User: What surface of the target does this nanobody cover? The target is a putative short-chain type dehydrogenase/reductase from Sphingomonadales.

Target: MFDFTGSHVLVTGGSSGIGAGIATAFLQAGARVIITGTRDTVEPELIPPGADYLPLRLHDRDSIHSLARELDKIDILVNNAGGTAVPEDFDAAIDANLKGVHALTTACLPLLAQSDHDGGGAVVTIASMMAIFGNSIFPGYSAAKAGLLLLTKSLAQQWGAKGVRINAVAPGPVRTRMTERYADDPAYGPATAQRMALGRWGTPEDIAGPTLFLASSAARFITGECLVASGGYMIAEA

Starting nanobody: QVQLVESGGGLVQAEGSLRLSCLVSGDVPDDFSAGWYRQAPGKQREFVARISWSGRTKYADSVRGRFTISKDNSKKTLYLQMGSLQPEDTAVYYCRLLYRNIYWGQGTQVTVSS

Folding the sequences together gives this model.
């Protein structure tokens, strides 16, 4: 569908789940892809054919600097790495999911500004429906994801004149290895699916398509926006 | 299957020169990305130099102008030419390759005497 031949793409958190789906879609579209994860190395089976893997720990500024040092050219940054923990440490959630993402994005922006990619260099940040809905378990993660939505607007304003577009995707419920126990639960899985107009849990591919679109020249007049890709999650009054 | 073997380390007097080599073996494309790191006793491993798949180089500030990284794609060998060596350069030097994963060599000792 999209052609990214000659493009250099960084997908953080690209060894599993949504990130792996996004990385695979870019590879299939002809891009050169670097993925990240938190481990120093990963099993080769977790690295899509044609991708390179680098470690990234978003709470660790030395890790971010080390990754940035490896980059010569970047046309597209996908900020997908991050996560939750139980119990949540609020400060750690902010450090990784907001501050770390900002630090990495800032390190990449000068390279993105030099991109000759049609439509300019692009950032796509993977937010969450938790940026929009509150919850009692992950207030730090939710605050960080909400902060990313406004940061997207601020960075788009700052870097638009340099030819860089900066947008977000907010996924709804997606079945991954980390969520399959909920998606496959005989009560919770169907109940959650019923809250989506499309009546089903998403897949990583359902998020990859919108991500590639926002990174593509088809989105050349789109910046500072958040695209909700949720199957219609909780859009109607019950 | 990918292995990195460093050589060329040793003892050298201050202001001297050394050339490190790193032989890359295994199924690795000719346009690999690689670099050198070093670790002094009691310190964390630190970046020294790297050369990308496109041939662009980067250096740590502490070695800029004194060290030169290069590679020979046909021999699958990475080089670090070290000049104007100082006692602060004393460390174990590690070759590092990026191809799908990161691979490290076993290291070679460089000792710079005053």
């Amino acid at each position: 569908m999209f052609d990214f031949t000659g493009s250099h793409v960084l997908v953080t958190g690209g060894s599993s789940g949504i990130g792996a789906g996004i990385a695979t879609a870019f590879l299939q579209a002809g891009a050169r892809v670097i993925i990240t994860g938190t481990r120093d190395t990963v099993e080769p089976e977790l690295i899509p054919p044609g991708a390179d893997y680098l470690p990234l720990r978003l709470h660790d500024r030395d890790s971010i600097h080390s990754l940035a040092r490896e980059l010569d050219k970047i046309d597209i940054l996908v900020n997908n790495a991050g996560g939750t923990a139980v119990p949540e440490d609020f400060d750690a959630a902010i450090d990784a999911n907001l501050k770390g993402v900002h630090a990495l994005t800032t390190a990449c922006l000068p390279l993105l500004a030099q991109s000759d990619h049609d439509g300019g260099g692009a950032v796509v940040t993977i937010a969450s429906m938790m940026a929009i809905f509150g919850n009692s378990i992950f207030p730090g993660y939710s605050a960080a994801k909400a902060g990313l939505l406004l940061l997207t607007k601020s960075l788009a304003q700052q870097w638009g004149a340099k030819g860089v577009r900066i947008n977000a995707v907010a996924p709804g419920p997606v079945r991954t290895r980390m969520t399959e126990r909920y998606a496959d639960d005989p009560a919770y899985g169907p109940a959650t699916a019923q809250r989506m107009a499309l009546g089903r849990w998403g897949t990583p591919e359902d998020i990859a398509g919108p991500t590639l679109f926002l990174a593509s020249s088809a989105a050349r007049f789109i910046t500072g926006e958040c695209l909700v890709a949720s199957g219609g999650y909780m859009i109607a009054e019950a | 299957q990918v292995q990195l073997v460093e050589s060329g380390g040793g003892l050298v007097q201050a202001e001297g020169s050394l050339r490190l080599s790193c032989l890359v073996s295994g199924d690795v494309p000719d346009d690999f990305s690689a670099g050198w790191y070093r670790q002094a006793p009691g310190k964390q491993r630190e970046f020294v130099a790297r050369i990308s798949w496109s041939g662009r180089t980067k250096y740590a500030d502490s070695v800029r102008g004194r060290f030169t990284i290069s590679k020979d794609n046909s021999k699958k060998t990475l080089y670090l030419q070290m000049g104007s060596l100082q006692p602060e350069d004393t460390a174990v030097y590690y070759c590092r390759l990026l191809y799908r994963n990161i691979y490290w060599g076993q290291g070679t000792q460089v000792t710079v005497s005053s």

Reply: It covers a target strand at D52 to P55, the loop and helical turn before it, and a helix end and loop at R69 to D72, with H8 and R32 alongside. Numbering is sequential along each chain, not an antibody scheme. All structures and binding effects here are computed, not measured.

User: In the first round, would the binder replacement R96W outcompete the starting design?

Reply: No, plausibly it would lose by a wide margin. R96, in the binder's CDR3 loop, forms a salt bridge with target E70. Tryptophan removes the charge and adds a bulky ring, either of which may explain why the variant cannot be reliably placed on the target.

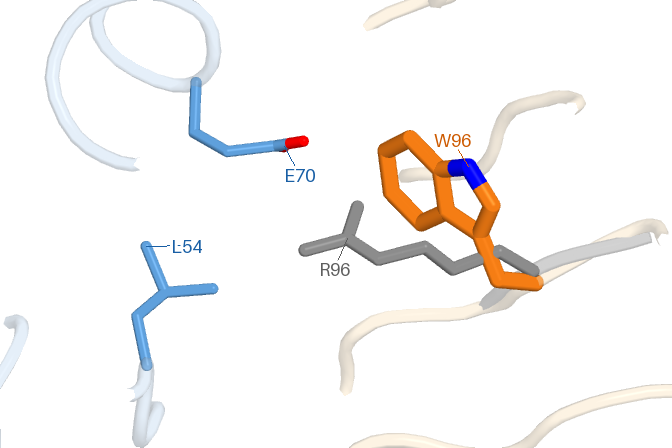
R96W overlaid on the earlier pose near target L54 and E70, with the old side chain gray, the new one orange and target residues blue. Throughout, dashed lines are the polar contacts of just the one model drawn; only those that persist from model to model count as bonds in the text.

User: Would you expect R50Y to destabilise the complex?

Reply: Yes, it is likely destabilised severely. Binder R50, in CDR2, hydrogen-bonds to the backbone of target R69 and pairs with target D72. A rigid, neutral tyrosine presumably suits this oxygen-rich helix end poorly, though no dependable pose emerges to show it.

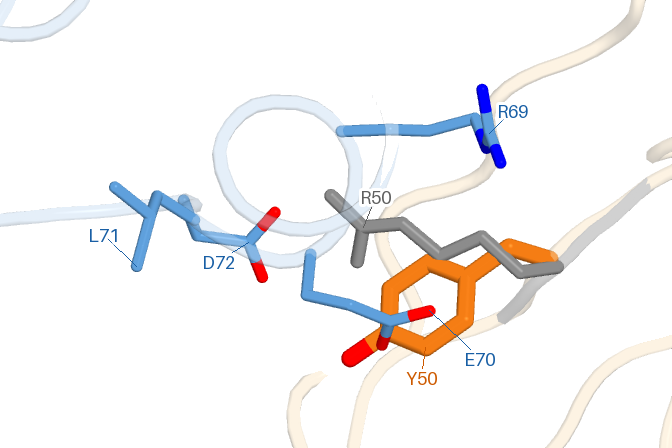
R50Y overlaid on the earlier pose, beside target R69, E70, L71 and D72.

User: Is R56N with N101G a gain or a loss for binding, in your view?

Reply: Seemingly a large loss in predicted binding. Binder R56 rests against target D72, while binder N101 touches target T41 and hydrogen-bonds to the V42 backbone. Glycine may loosen CDR3, but the variant's placement is uncertain and neither replacement can be blamed alone.

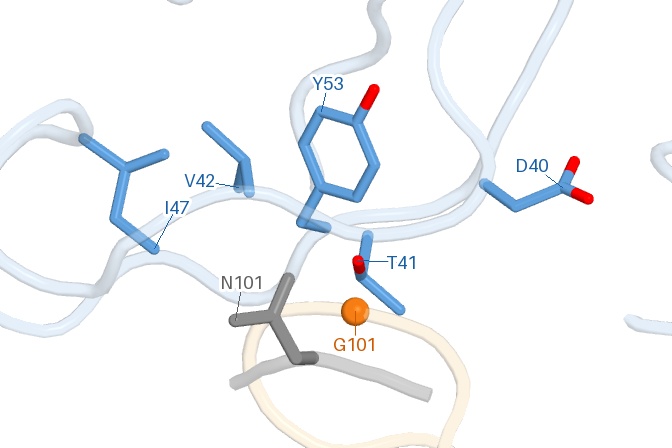
N101G, with target T41, V42 and I47.

User: Is K58N an upgrade?

Reply: No, a predicted downgrade. Binder K58 reaches from CDR2 to hydrogen-bond with the backbone of target R69 and L71. Asparagine, probably too short, makes no lasting contact, and binder R56 also loses its hold on target D72.

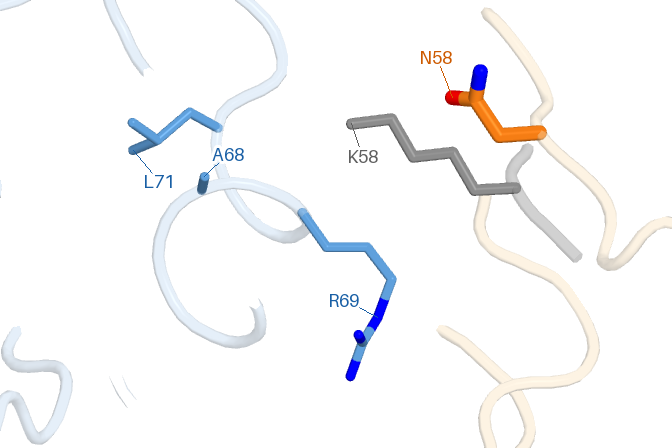
K58N, with target A68, R69 and L71.

User: Would I102W outcompete the incumbent, still the starting design?

Reply: No, plausibly it would lose heavily. Binder I102, in CDR3, lies against the nonpolar target pair L54 and P55. The variant has no trustworthy pose, and I infer that tryptophan is too large for this patch.

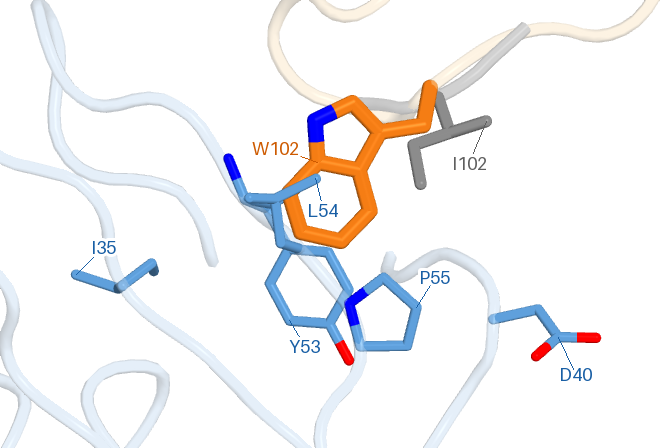
I102W overlaid on the earlier pose, near target Y53, L54 and P55.

User: Would you expect K58E to destabilise the complex?

Reply: Yes, it is likely destabilised. Glutamate's side chain cannot donate lysine's hydrogen bonds to the backbone of target R69 and L71, and its charge may disfavor this acidic neighborhood. Its own contacts are unresolved.

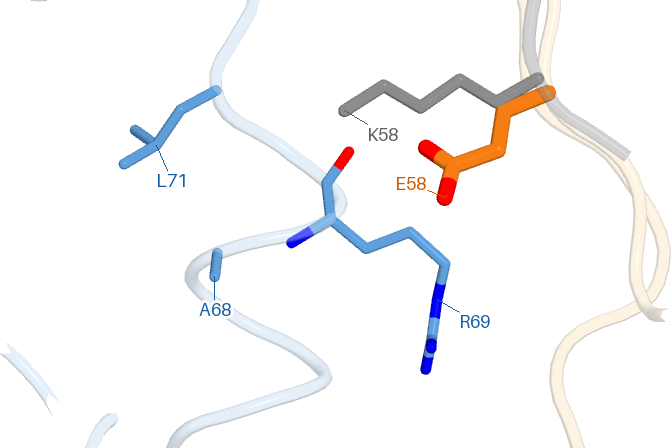
K58E, with target A68, R69 and L71.

User: Is R100H a gain or a loss?

Reply: Seemingly a loss, as modelled. Binder R100, in CDR3, lies along target I47 and hydrogen-bonds to the P44 and I47 backbone, while its own backbone bonds to target D52 and Y53. Histidine probably lacks the reach for the side-chain bonds, and the variant finds no clear placement.

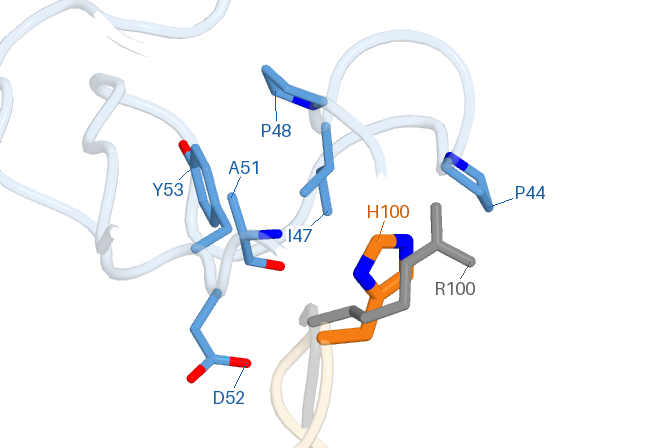
R100H, with target P44, I47, D52 and Y53.

User: Is R56F with N101F an upgrade?

Reply: No, a steep predicted downgrade. Phenylalanines take the place of polar side chains beside target D72 and V42, and no reliable pose results. Lost hydrogen bonding or added bulk could be responsible, at either position.

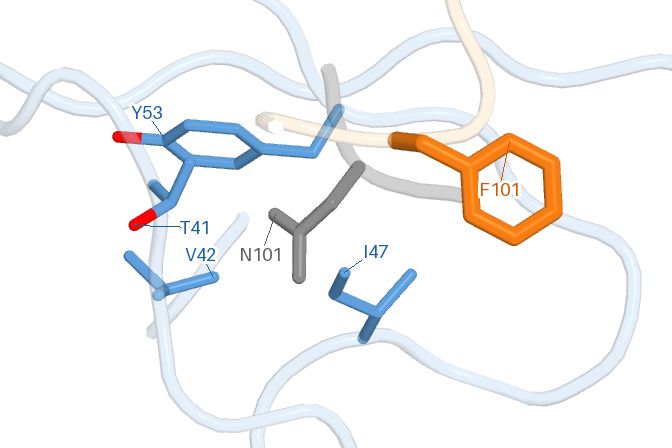
N101F overlaid on the earlier pose, near target T41, V42, I47 and Y53.

User: Would S52G outcompete the incumbent?

Reply: Yes, plausibly it would, so it becomes the incumbent. Binder S52, in CDR2, hydrogen-bonds to target D72, which glycine only grazes. However, the binder's W53 backbone now bonds to D72, binder R50 bonds to the target's L71 backbone, and binder D31 forms a salt bridge with target R32. R50's salt bridge and binder K58's hydrogen bonds drop out. Removing the side chain may let the loop settle into a better overall fit.

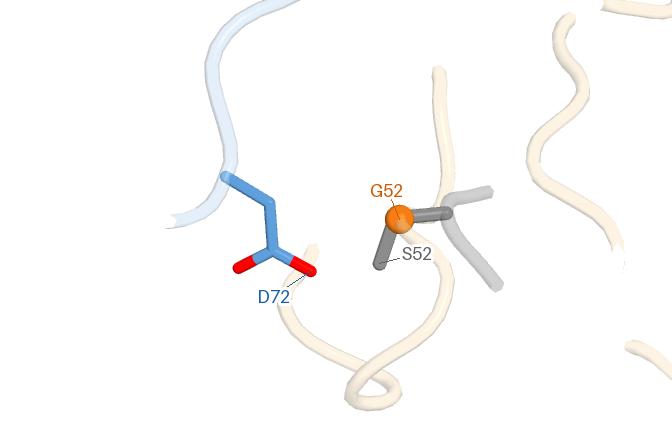
S52G, with target D72.

User: Would you expect adding W53Y and T57I to destabilise the complex?

Reply: No, it is likely stabilised, and both carry forward. Binder Y53 keeps tryptophan's contacts with target H8, R32, D72 and K73, adds I34 and L71, and hydrogen-bonds to the K73 backbone. Binder S54 now touches K73 too, and the binder's R56 backbone bonds to D72. Binder position 57 has no persistent target contact before or after, but this round cannot separate the two replacements.

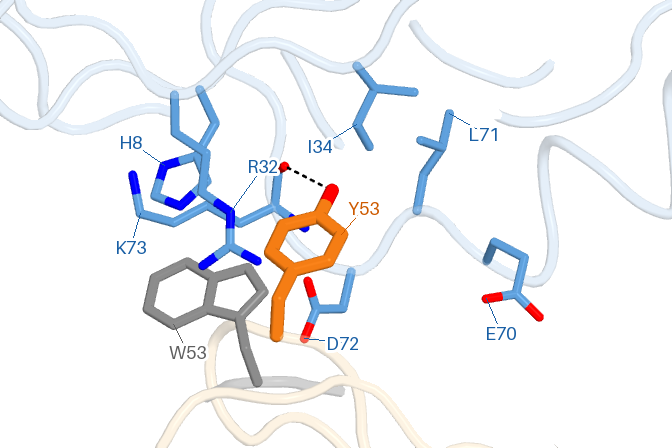
W53Y, with target H8, R32, I34, L71, D72 and K73.

User: Is Y53W with R56N a gain or a loss?

Reply: Seemingly neither; the prediction is a wash, and the incumbent stays. Tryptophan keeps most of tyrosine's contacts and hydrogen-bonds to target H8. Binder N56 still bonds to target D72, while binder S54 loses contacts with D72 and K73. Either ring appears acceptable at 53, although opposing effects could be cancelling.

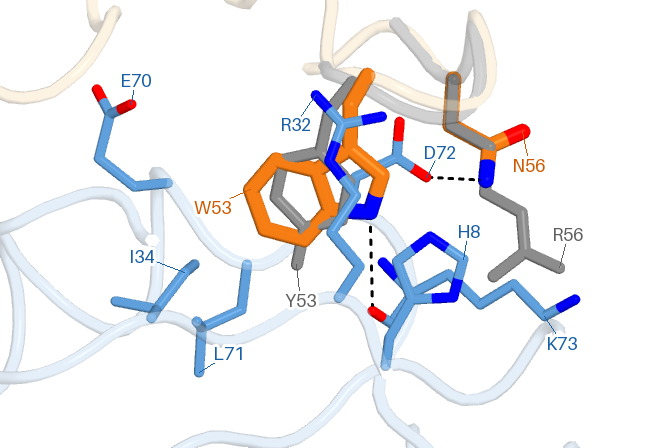
Y53W and R56N, with target H8, I34, D72 and K73.

User: Is R50D with N101F an upgrade?

Reply: No, a major predicted downgrade. Binder position 50 loses its bond to the target's R69 backbone and puts a negative charge near target E70. Binder F101 trades a hydrogen bond to target V42 for packing against V42, P44 and I47, and binder R100 loses its bond to I47. New bonds from binder Y37 and K58 apparently do not compensate. Charge repulsion is a plausible cause, but it is not isolated.

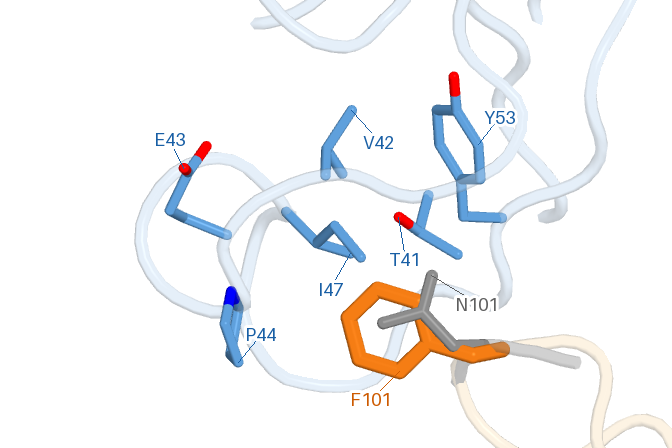
N101F, with target T41, V42, P44 and I47.

User: Would R50K with Y99S outcompete the incumbent?

Reply: No, plausibly it would lose badly. Lysine keeps the bond to the target's R69 backbone and adds one to that of E70, while binder position 99 only brushes target D52 either way. The contacts do not explain this result.

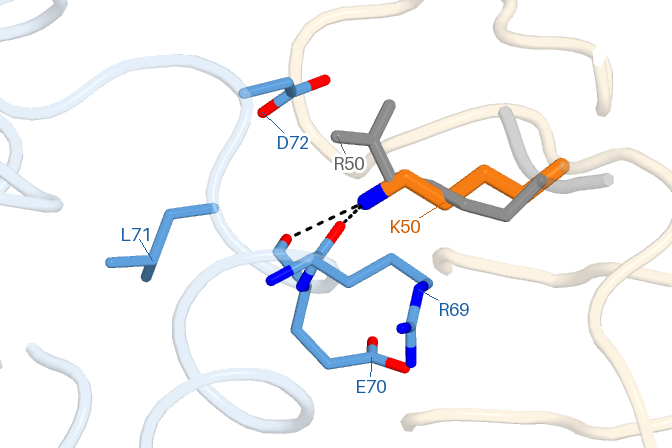
R50K, with target R69, E70, L71 and D72.

User: Would you expect S33R to destabilise the complex?

Reply: Yes, it is likely destabilised greatly. Binder S33, in CDR1, makes only glancing contact with target E70. Arginine ends up near target R32, where the like charges presumably repel. Binder Y37 gains a bond to E70, but binder F47 loses its packing with target R69, and binder Y53 with target L71 and D72.

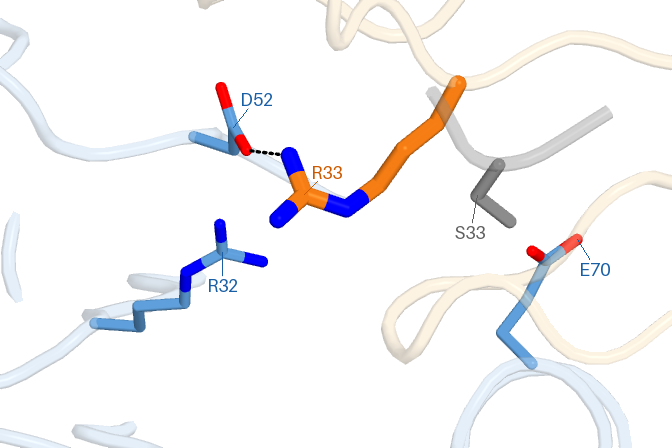
S33R, with target R32, D52 and E70.

User: Is Y53K with R100Y a gain or a loss?

Reply: Seemingly a large loss, by prediction. The pair removes both the ring lying against target H8 and R32 and the arginine bonding to the backbone of target P44, I47 and P48. With both loops altered and no credible pose, the damage cannot be apportioned.

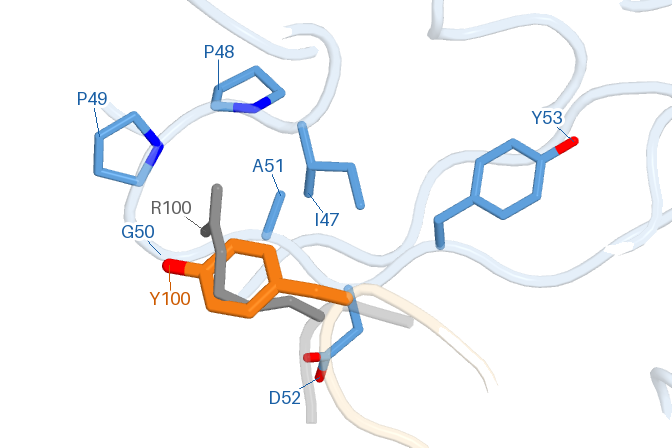
R100Y overlaid on the earlier pose, near target I47, P48, D52 and Y53.

User: Is L98A an upgrade?

Reply: No, a sharp predicted downgrade. Binder L98, in CDR3, sits against target D52 and L54. Alanine is probably too small to cover that stretch of strand, and the variant's position on the target is left in doubt.

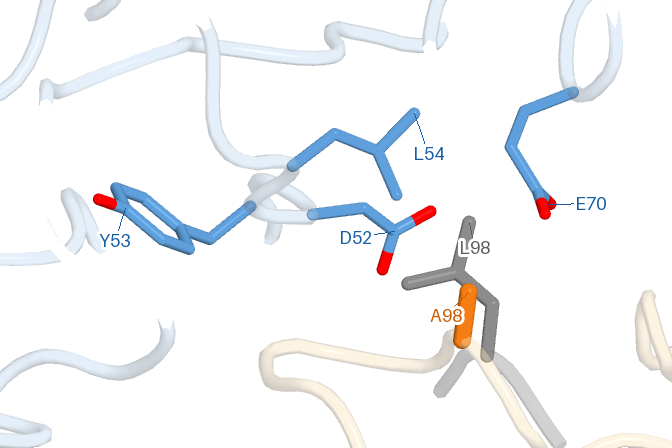
L98A, with target D52, Y53, L54 and E70.

User: Would S54L outcompete the incumbent?

Reply: Yes, plausibly it would, and it is kept. In CDR2, leucine gives up serine's side-chain bond to target D72 but retains the backbone one, and packs against target H8 and D72 as well as K73. Binder R50 shifts from target R69 to E70 and regains its D72 salt bridge, while binder Y53 lets go of target I34 and L71. The leucine packing and restored bridge may outweigh those losses.

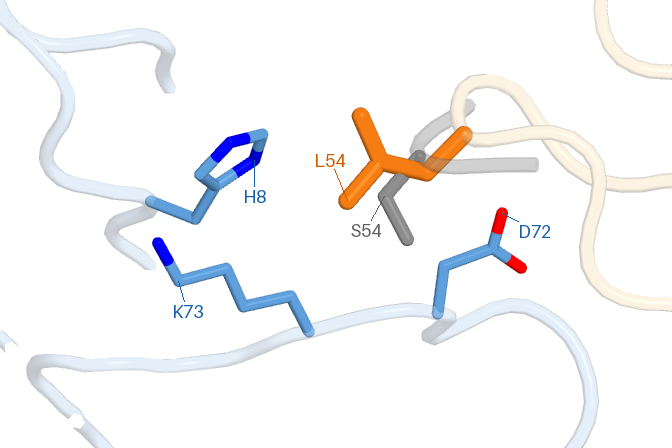
S54L, with target H8, D72 and K73.

User: Which design is best overall?

Reply: The one carrying S52G, W53Y, S54L and T57I, all in CDR2. It is predicted to bind far better than the start, with a confidently modelled interface.

Final nanobody: QVQLVESGGGLVQAEGSLRLSCLVSGDVPDDFSAGWYRQAPGKQREFVARIGYLGRIKYADSVRGRFTISKDNSKKTLYLQMGSLQPEDTAVYYCRLLYRNIYWGQGTQVTVSS

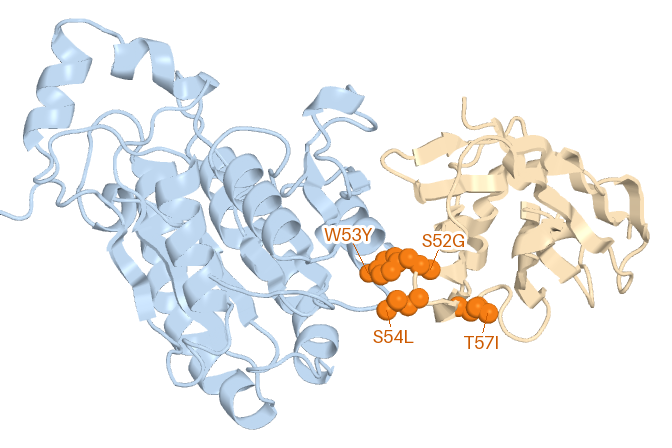
The whole final complex, with the target pale blue, the binder pale orange and side chains that differ from the start as orange spheres.

User: What does this target want from a binder?

Reply: In CDR3, the predictions favor the starting residues: R96 to pair with target E70, a long hydrogen-bond donor at 100 for the target backbone around I47, and medium aliphatic side chains at 98 and 102 against target L54. Polar N101 looks worth keeping, though it never changes alone.

In CDR2, they favor arginine at 50, glycine at 52, an aromatic ring at 53, leucine at 54 and lysine at 58, with the backbone of binder residues 53 to 56 hydrogen-bonding to target D72. Binder D31 against target R32 and framework F47 against target R69 complete the interface.

They disfavor large aromatics at binder positions 50, 96 and 102, and shorter side chains at 58, 98 and 100. They also argue against placing like charges beside target R32 or, less certainly, E70.